# Designing a minibinder for an IS66 family transposase

The target, a transposase IS66 family protein from Methanobrevibacter oralis: MREIGFDHQHCTFHLLLNINEELREELKQIRKEYESNLKKQNPKLSETQIKKQSKNMINNYKIEINEYLSIFYKLFKKETYEEAIEYINFLKEKLINLSTNSSKILKEKILPRITKNTYTSLKKDTKEN

The starting design, an 81-residue minibinder: NKKEKKKLKKLFLDFLYFLFENMLSYFVKSDDDDDDEKKFNKLLKKAFENFIKAMKKGKDSKEITKVKKKSKEEIKKLAAQ

Structure prediction before any mutation:
């Protein structure tokens, strides 16, 4: 894609890959904290029971976050900064429908980085078109 | 020419879409084994860069279609494992 929207889509995909890897690390940390608290509150639970409960908790977050991220792909179709920002504002509104923890992760870790990437990839290069 | 640029844009967006869907599918599917998801994401990144490299070399839409098809088949096979 030599001159048409290539940089935006390229940067956005790499950002989403990096976010996905960082999200995995964040969920691992959340899982560790959950397991620590579960053991303190229920000292007779076996390690197997703790791992099973923490896995169920993390899987619920993964599904919810993944459903939210599944609509991000339309950001690839936006060719102007104004179109992309409108869509990002729509994505921000969708956070209300998520659990508090999923909304916090997305609001604090993901959306600011996507907004910054959109500005640098589309606003600075809009005259290229 | 204008028709060729439009064809290349469509091919690029289609492949990008495919990669994104596979990234999300594997994120949910993968368990606590960080190595498996990390390896799969590296495969997606490499496939994307190879596709970009082919486009930058000035390959036409027929050649890019072949690159896309081969890469998609490879990714589908590994995602099923």
């Amino acid at each position: 894609m030599r001159e048409i929207g290539f940089d935006h889509q390229h940067c956005t995909f790499h950002l989403l890959l990096n976010i996905n890897e960082e999200l995995r690390e964040e969920l691992k940390q959340i899982r560790k904290e959950y397991e620590s608290n579960l053991k303190k509150q229920n000292p007779k639970l076996s390690e197997t029971q703790i791992k099973k409960q923490s896995k169920n908790m993390i899987n619920n977050y993964k599904i919810e976050i993944n459903e939210y991220l599944s609509i991000f792909y339309k950001l690839f179709k936006k060719e102007t900064y104004e179109e992309a920002i409108e869509y990002i504002n729509f994505l921000k509104e969708k956070l209300i429908n998520l659990s508090t923890n999923s909304s916090k992760i997305l609001k604090e870790k993901i959306l600011p980085r996507i907004t910054k990437n959109t500005y640098t990839s589309l606003k600075k290069d809009t005259k290229e078109n | 020419n204008k028709k060729e640029k439009k064809k290349l844009k469509k091919l690029f967006l289609d492949f990008l879409y495919f990669l994104f869907e596979n990234m999300l599918s594997y994120f949910v599917k993968s368990d606590d084994d960080d190595d498996d998801e990390k390896k799969f994401n590296k495969l997606l990144k490499k496939a994307f860069e190879n596709f970009i490299k082919a486009m930058k070399k000035g390959k036409d839409s027929k050649e890019i279609t072949k690159v896309k098809k081969k890469s998609k088949e490879e990714i589908k096979k590994l995602a099923a494992q």

The site is a largely helical surface, where aromatic target residues such as Phe6, Phe13 and Tyr73 lie among polar ones such as Asn20, Arg24 and Lys62. The binder meets it with its first two helices and the loop between them. All structures and binding outcomes here are computational estimates, and none has been measured.

Each trial is compared with the parent, the best design so far. Changes always refer to binder residues.

## Trial 1: Lys56Pro

For the Lys56Pro variant, we'd expect weaker binding than the parent's. Binder Lys56, in helix 2, has no lasting contact with the target. Proline lacks a backbone amide hydrogen and may disrupt the helix, but the variant cannot be placed reliably on the target, so this explanation is tentative. The parent stays.

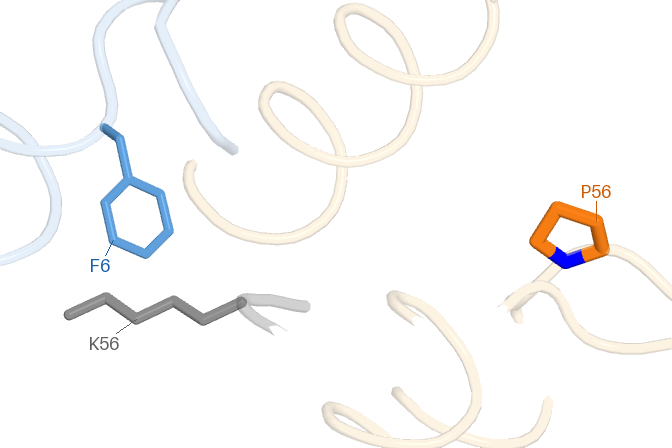
Lys56Pro, laid onto the parent's pose near target Phe6, with the old side chain gray, the new one orange and target residues blue. These views use one predicted model apiece and draw its polar contacts as dashes; a bond that most other predictions lack is treated as absent in the text.

## Trial 2: Glu21Leu

Relative to the parent, Glu21Leu is predicted to bind about the same. Neither side chain at this helix 1 position engages the target consistently, so the added hydrophobic surface apparently finds no partner. The change is dropped.

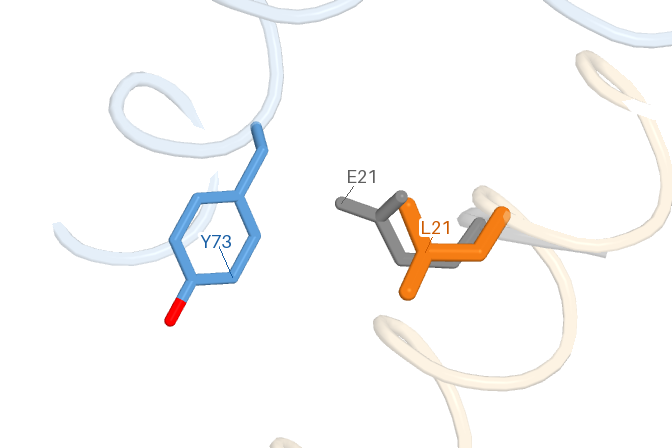
Glu21Leu, shown with target Tyr73.

## Trial 3: Phe12Tyr + Leu44His + Ile52His

There is reason to expect that Phe12Tyr + Leu44His + Ile52His makes binding neither stronger nor weaker. In helix 1, Tyr12 keeps target Phe6 and Gln9 but loses Met1. In helix 2, His44 only grazes target Phe13, as leucine does, while His52 newly reaches target Phe6 and His10. Binder Leu16 and Met23 lose contacts, so gains and losses may cancel. The parent stays.

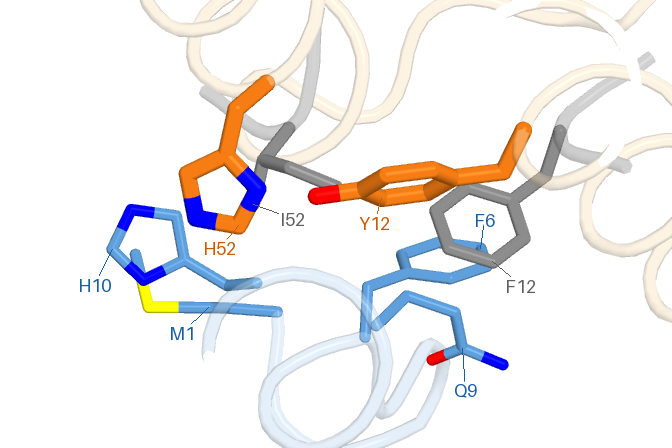
Phe12Tyr and Ile52His, with target Met1, Phe6, Gln9 and His10.

## Trial 4: Leu16Phe + Glu37Gln

With Leu16Phe + Glu37Gln, we'd expect binding on par with the parent's. The larger ring in helix 1 adds target Thr12 and Leu16 to its neighbors. In helix 2, neutral Gln37 keeps the hydrogen bond to target Asn20 but gives up the salt bridge to target Arg24. Extra packing may offset the lost charge pair, or neither may matter much. Both changes are dropped.

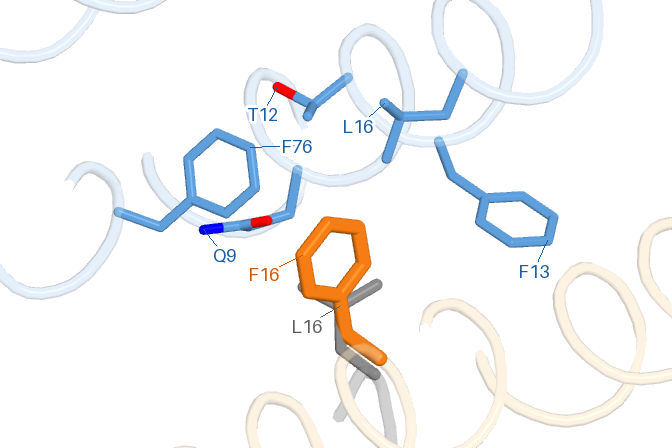
Leu16Phe, with target Gln9, Thr12, Phe13, Leu16 and Phe76.

## Trial 5: Phe27Trp + Asp32Leu + Phe48Trp

Compared with the parent, Phe27Trp + Asp32Leu + Phe48Trp is predicted to bind similarly. Trp27, late in helix 1, adds target Arg24 and Asn66 but loses a backbone hydrogen bond to target Lys62. Leu32 in the loop settles against target Leu27 and Lys28. Trp48 in helix 2 hydrogen-bonds to target His10 and trades target His14 for Gln9. The site seems to accommodate this bulk without rewarding it, and the parent stays.

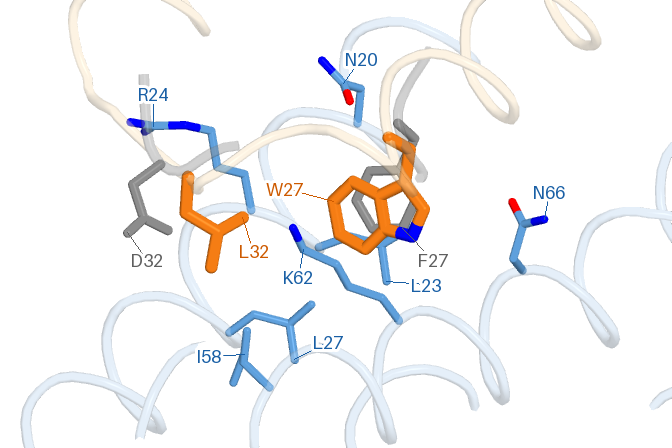
Phe27Trp and Asp32Leu, with target residues including Arg24, Leu27, Lys62 and Asn66.

## Trial 6: Phe20Trp + Lys57Gln

We have reason to expect that Phe20Trp + Lys57Gln leaves binding strength much as it is. Trp20 in helix 1 remains against target Leu16, Phe72 and Tyr73, and exchanges target Phe76 for Leu69, whose backbone it hydrogen-bonds. Position 57 in helix 2 stays clear of the target. Either aromatic ring seems to suit position 20, and neither change is kept.

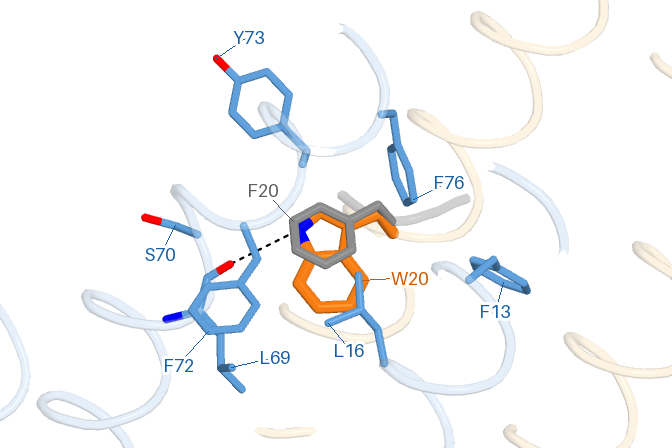
Phe20Trp, with target residues including Leu16, Leu69, Phe72, Tyr73 and Phe76.

## Trial 7: Leu16Ile + Tyr17Glu

For Leu16Ile + Tyr17Glu, expected binding is level with the parent's. Both positions lie in helix 1. Branched Ile16 loses touch with target Phe13, while Glu17 stays against target Tyr73 and adds a hydrogen bond to it. A small loss may be balancing a small gain. The parent stays.

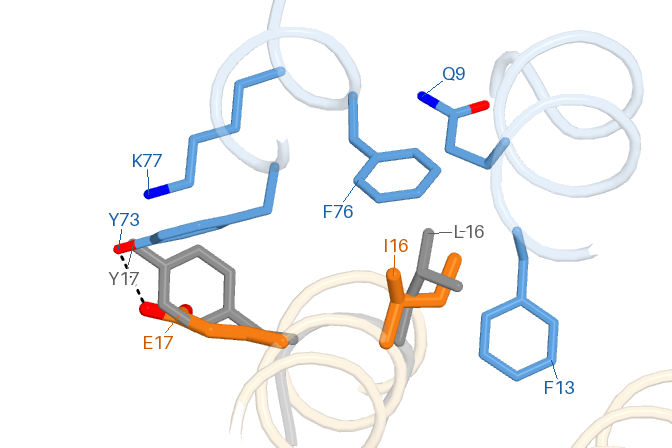
Leu16Ile and Tyr17Glu, with target Gln9, Phe13, Tyr73, Phe76 and Lys77.

## Trial 8: Leu13Ile

Relative to the parent, Leu13Ile is predicted to bind equally well. Binder Leu13 in helix 1 merely brushes target Gln9, and isoleucine makes no persistent contact, so there seems little to lose. The change is dropped.

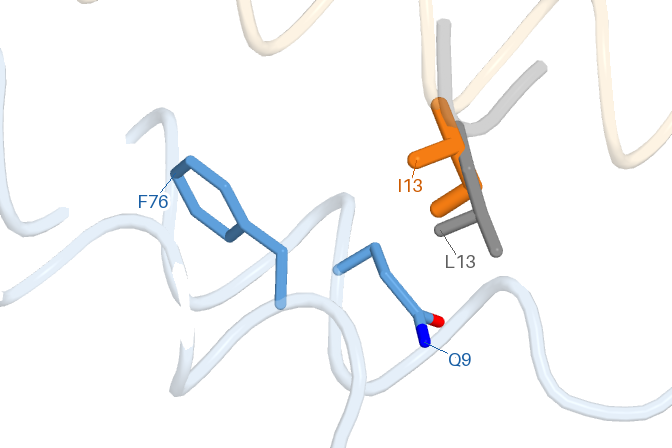
Leu13Ile, with target Gln9 and Phe76.

## Trial 9: Tyr17Asp + Leu24Gln + Met55Ile

There is reason to expect that Tyr17Asp + Leu24Gln + Met55Ile makes binding stronger. In helix 1, Asp17 replaces a ring contact with target Tyr73 by a salt bridge to target Lys77. Gln24 shifts from target Leu69 and Ser70 to Asn66 and Ser70, polar company that suits an amide. In helix 2, Ile55 rests against target Phe6, where methionine only skims target Met1. Binder Met23 also reaches target Phe13. This trial cannot divide the credit, and all three changes enter the new parent.

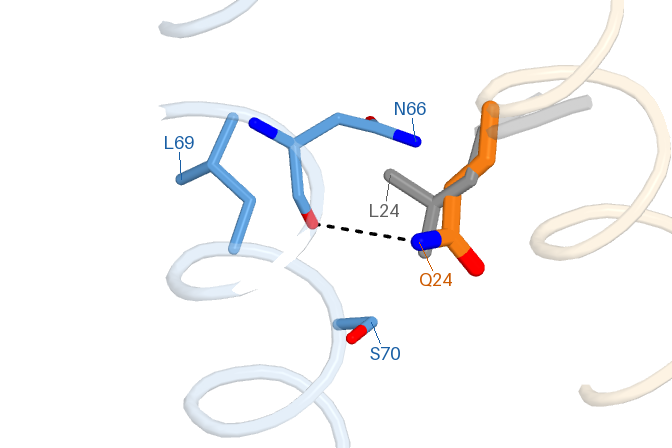
Leu24Gln, with target Asn66, Leu69 and Ser70.

## Trial 10: Phe27Leu

For the Phe27Leu variant, we'd expect weaker binding than the parent's. Binder Phe27 lies against target Leu23, Leu27, Lys62 and Asn66, with a backbone hydrogen bond to that lysine. Leucine manages only glancing contacts. Since tryptophan is tolerated in trial 5, the position probably needs a large ring to span this surface. Phenylalanine stays.

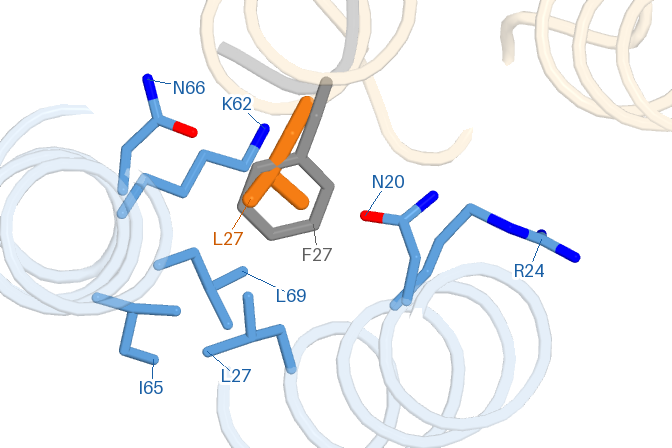
Phe27Leu, with target residues including Asn20, Leu27, Lys62 and Asn66.

## Trial 11: Ile55Tyr

Set against the parent, Ile55Tyr is predicted to bind about the same. Tyrosine keeps the contact with target Phe6 and extends to target Arg2. Reaching farther toward the target's N-terminus apparently adds little, so isoleucine stays.

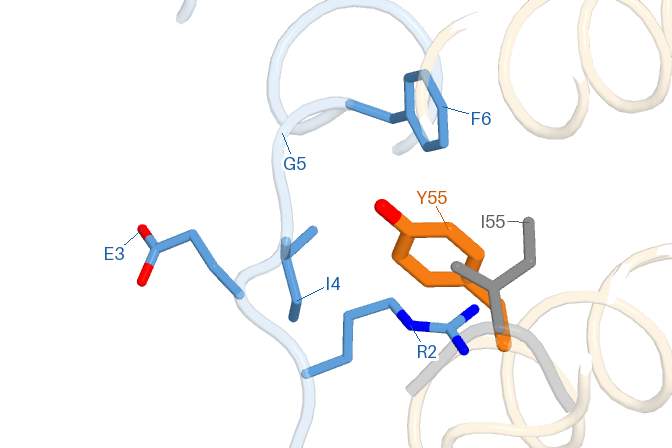
Ile55Tyr, with target residues Arg2 through Phe6.

## Trial 12: Asn41Leu

We have reason to expect that Asn41Leu strengthens binding. In helix 2, asparagine touches target Leu17, whereas leucine only lightly meets target Asn20, Glu21 and Arg24. These contacts do not explain the gain. Leucine favors helices more than asparagine does and may help seat the binder: elsewhere, binder Gln24 gains hydrogen bonds to target Asn66 and Ser70, and binder Phe27 trades target Leu23 for Ile65. The variant becomes the parent.

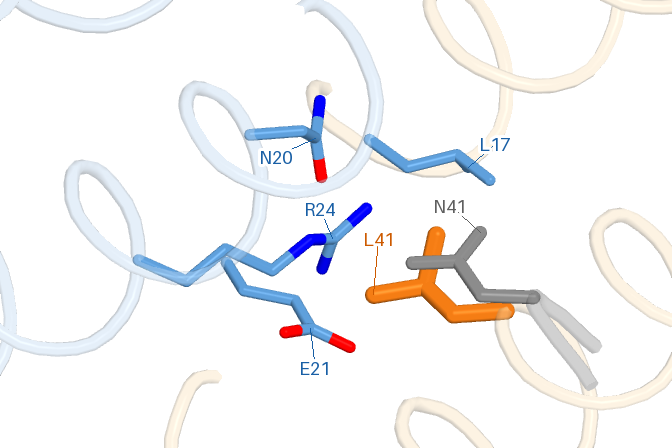
Asn41Leu, with target Leu17, Asn20, Glu21 and Arg24.

## Trial 13: Leu44Ile

With Leu44Ile, we'd expect binding to match the parent's. Isoleucine firms up a faint contact between helix 2 and target Phe13, and binder Leu16 reaches target Phe76. These adjustments seem too small to matter, and the change is dropped.

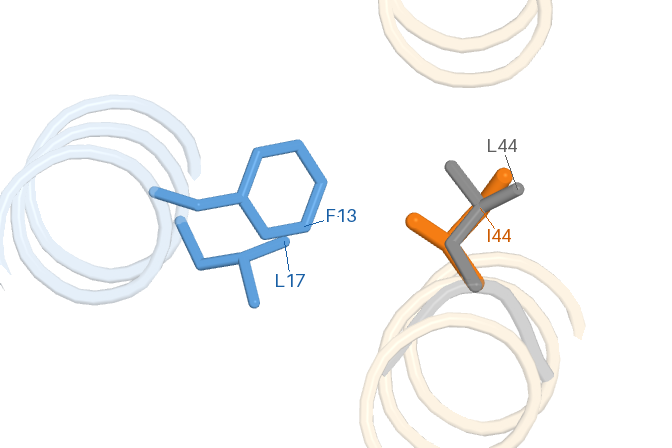
Leu44Ile, with target Phe13 and Leu17.

## Trial 14: Leu16Ile + Asp17Glu + Phe20Lys

Relative to the parent, Leu16Ile + Asp17Glu + Phe20Lys is predicted to bind far worse. Ile16 loses target Phe13 and a backbone hydrogen bond to target Tyr73. Glu17 loses the hydrogen bonds to that tyrosine and the salt bridge to target Lys77 that aspartate now makes. Lys20 keeps target Tyr73 but leaves Leu16, Leu69 and Ser70.

A charged side chain in this largely hydrophobic patch is a plausible cause, especially as Ile16 and Glu17 are tolerated in trial 7. That trial has a different parent, however, so the blame cannot be isolated. None of the changes is kept.

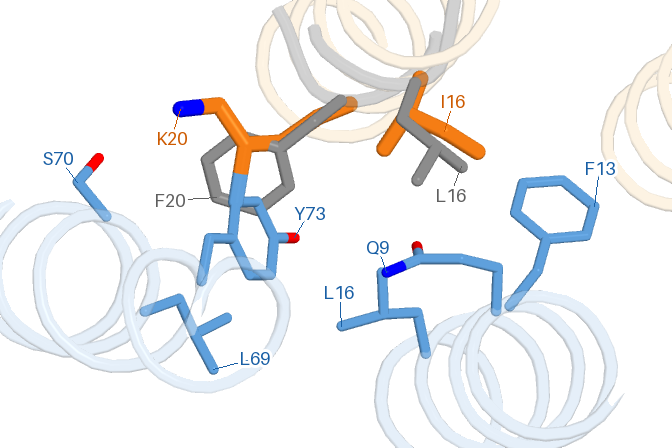
Phe20Lys and Leu16Ile, with target Gln9, Phe13, Leu16, Leu69, Ser70 and Tyr73.

## Trial 15: Asp17Asn + Leu41Val

There is reason to expect that Asp17Asn + Leu41Val makes binding much weaker. Asn17 preserves the hydrogen bonds to target Tyr73 but, being neutral, cannot form the salt bridge to target Lys77. Val41, shorter and less suited to a helix than leucine, makes only slight contact with target Leu17 and Asn20. Either change could contribute, and the parent stays.

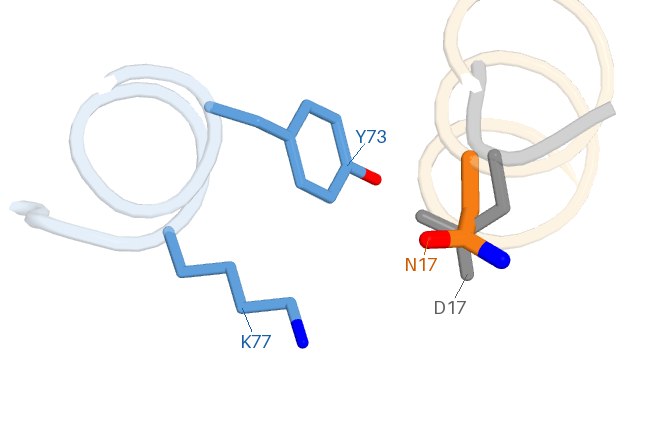
Asp17Asn, with target Tyr73 and Lys77.

## Trial 16: Met23Leu

For Met23Leu, we'd expect binding to fall below the parent's. From helix 1, methionine touches target Phe13, Leu16, Leu17 and Asn20. Leucine keeps all but Phe13, which suggests that the reach of a long, unbranched side chain matters here. Methionine stays.

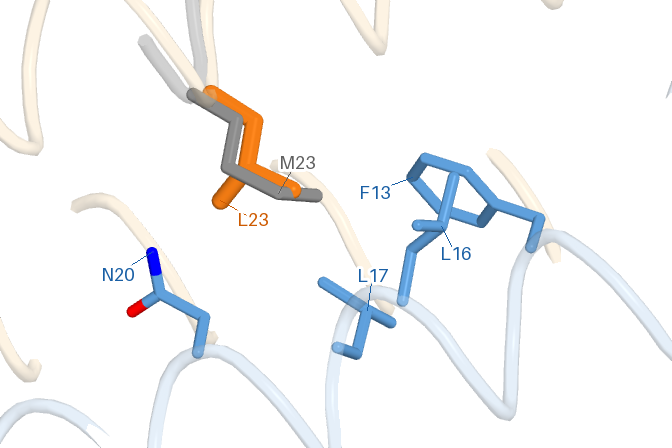
Met23Leu, with target Phe13, Leu16, Leu17 and Asn20.

## Trial 17: Asp17Tyr

Compared with the parent, Asp17Tyr is predicted to bind far worse. The restored tyrosine lies against target Tyr73 and Lys77, but the hydrogen bonds and salt bridge disappear, as do backbone hydrogen bonds from binder Leu16 and Gln24. This single change isolates the value of aspartate in this parent. Together with the glutamate and asparagine variants, it suggests that both short length and negative charge matter. Aspartate stays.

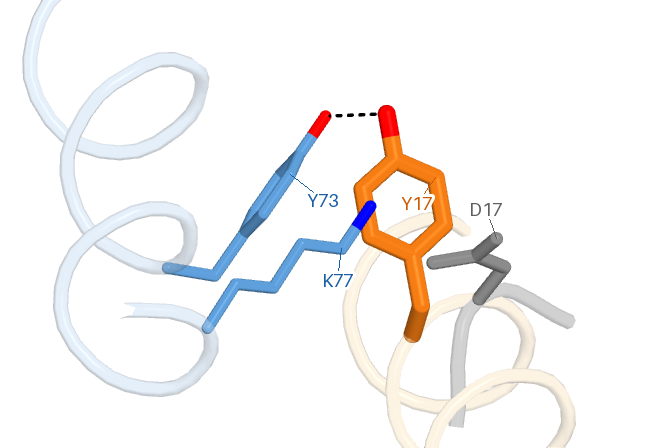
Asp17Tyr, with target Tyr73 and Lys77.

## Trial 18: Glu37Phe

We have reason to expect that Glu37Phe makes binding stronger. Phenylalanine gives up the salt bridge to target Arg24 and lies against both that arginine and target Asn20. Binder Gln24 shifts toward target Asn20 and Leu69, and binder Phe27 gains a backbone hydrogen bond to target Arg24. A flat ring may suit arginine better than an exposed charge pair does. Removing the charge with glutamine brings no predicted gain in trial 4, which fits this reading. The variant becomes the parent.

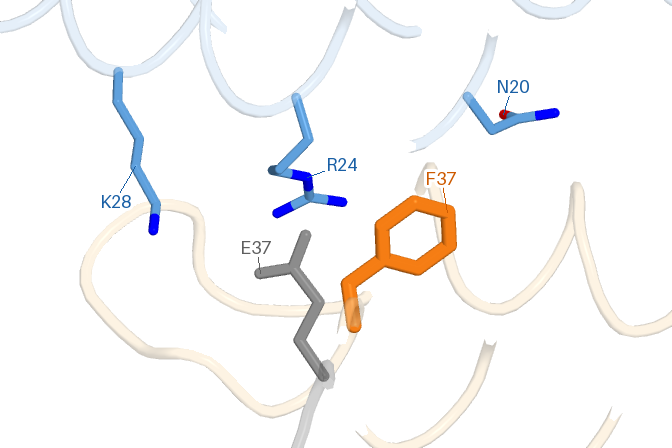
Glu37Phe, with target Asn20, Arg24 and Lys28.

## Trial 19: Lys9Met + Phe48Ala

For Lys9Met + Phe48Ala, we'd expect stronger binding than the parent's. Met9 in helix 1 keeps target Phe6 and adds Gly5, offering an uncharged chain to a nonpolar patch. Ala48 keeps target Phe13 but releases His10, and binder Glu49 loses its hydrogen bonds to target His10 and His14. Meanwhile, binder Lys5 and Leu8 reach target Phe6, and binder Phe12 reaches target His10. Less bulk in helix 2 may let helix 1 settle closer, though the two effects cannot be separated. Both changes are kept.

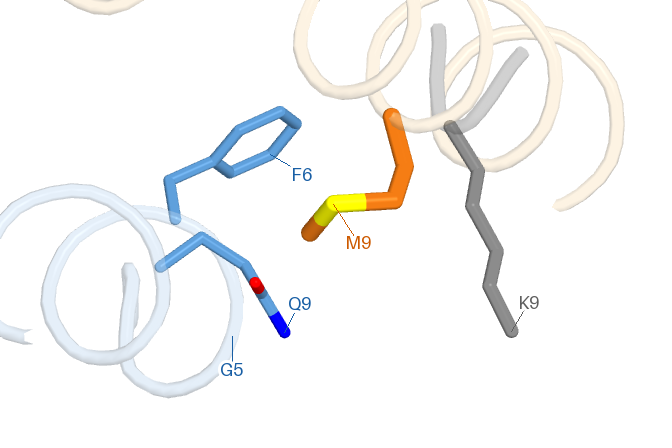
Lys9Met, with target Gly5, Phe6 and Gln9.

## The resulting design

The best design comes from trial 19 and carries Lys9Met + Tyr17Asp + Leu24Gln + Glu37Phe + Asn41Leu + Phe48Ala + Met55Ile. It is predicted to bind far better than the starting design, and its interface is modelled with confidence.

Its sequence: NKKEKKKLMKLFLDFLDFLFENMQSYFVKSDDDDDDFKKFLKLLKKAAENFIKAIKKGKDSKEITKVKKKSKEEIKKLAAQ

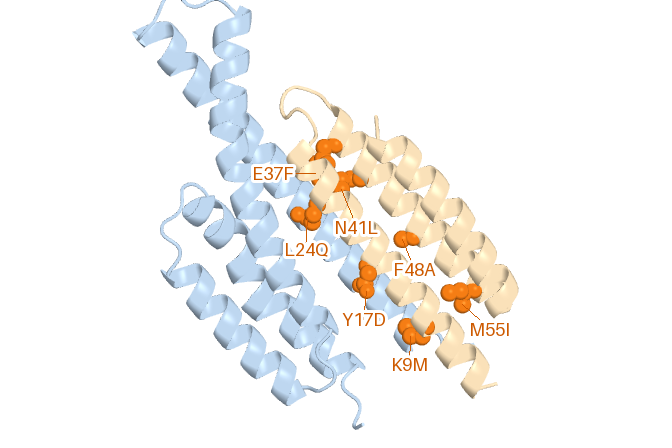
The final complex, with the target pale blue, the binder pale orange and side chains that differ from the start as orange spheres.

## What the target wants from a binder

The predictions favor an interface led by binder helix 1. Single changes support aspartate at position 17, facing target Tyr73 and Lys77; methionine at 23, reaching target Phe13; and a large aromatic ring at 27, beside target Leu27 and Lys62. In helix 2, they support phenylalanine at 37, against target Arg24, and leucine at 41.

Combined changes give less certain support to an aromatic ring at binder position 20, glutamine at 24, nonpolar residues at 9 and 55 around target Phe6, and a small side chain at 48. In the final model, the binder's acidic loop also pairs with target Arg24, Arg31, Lys51 and Lys62, though its contribution is not tested in isolation.

The predictions argue against replacing binder Asp17, putting leucine at 23 or 27 and, more tentatively, placing lysine at 20 or proline at 56. Extra bulk at 16, 20, 27, 48 or 55 brings no predicted gain in the variants tried, so a side chain's fit to its particular neighbors appears to matter more than its size.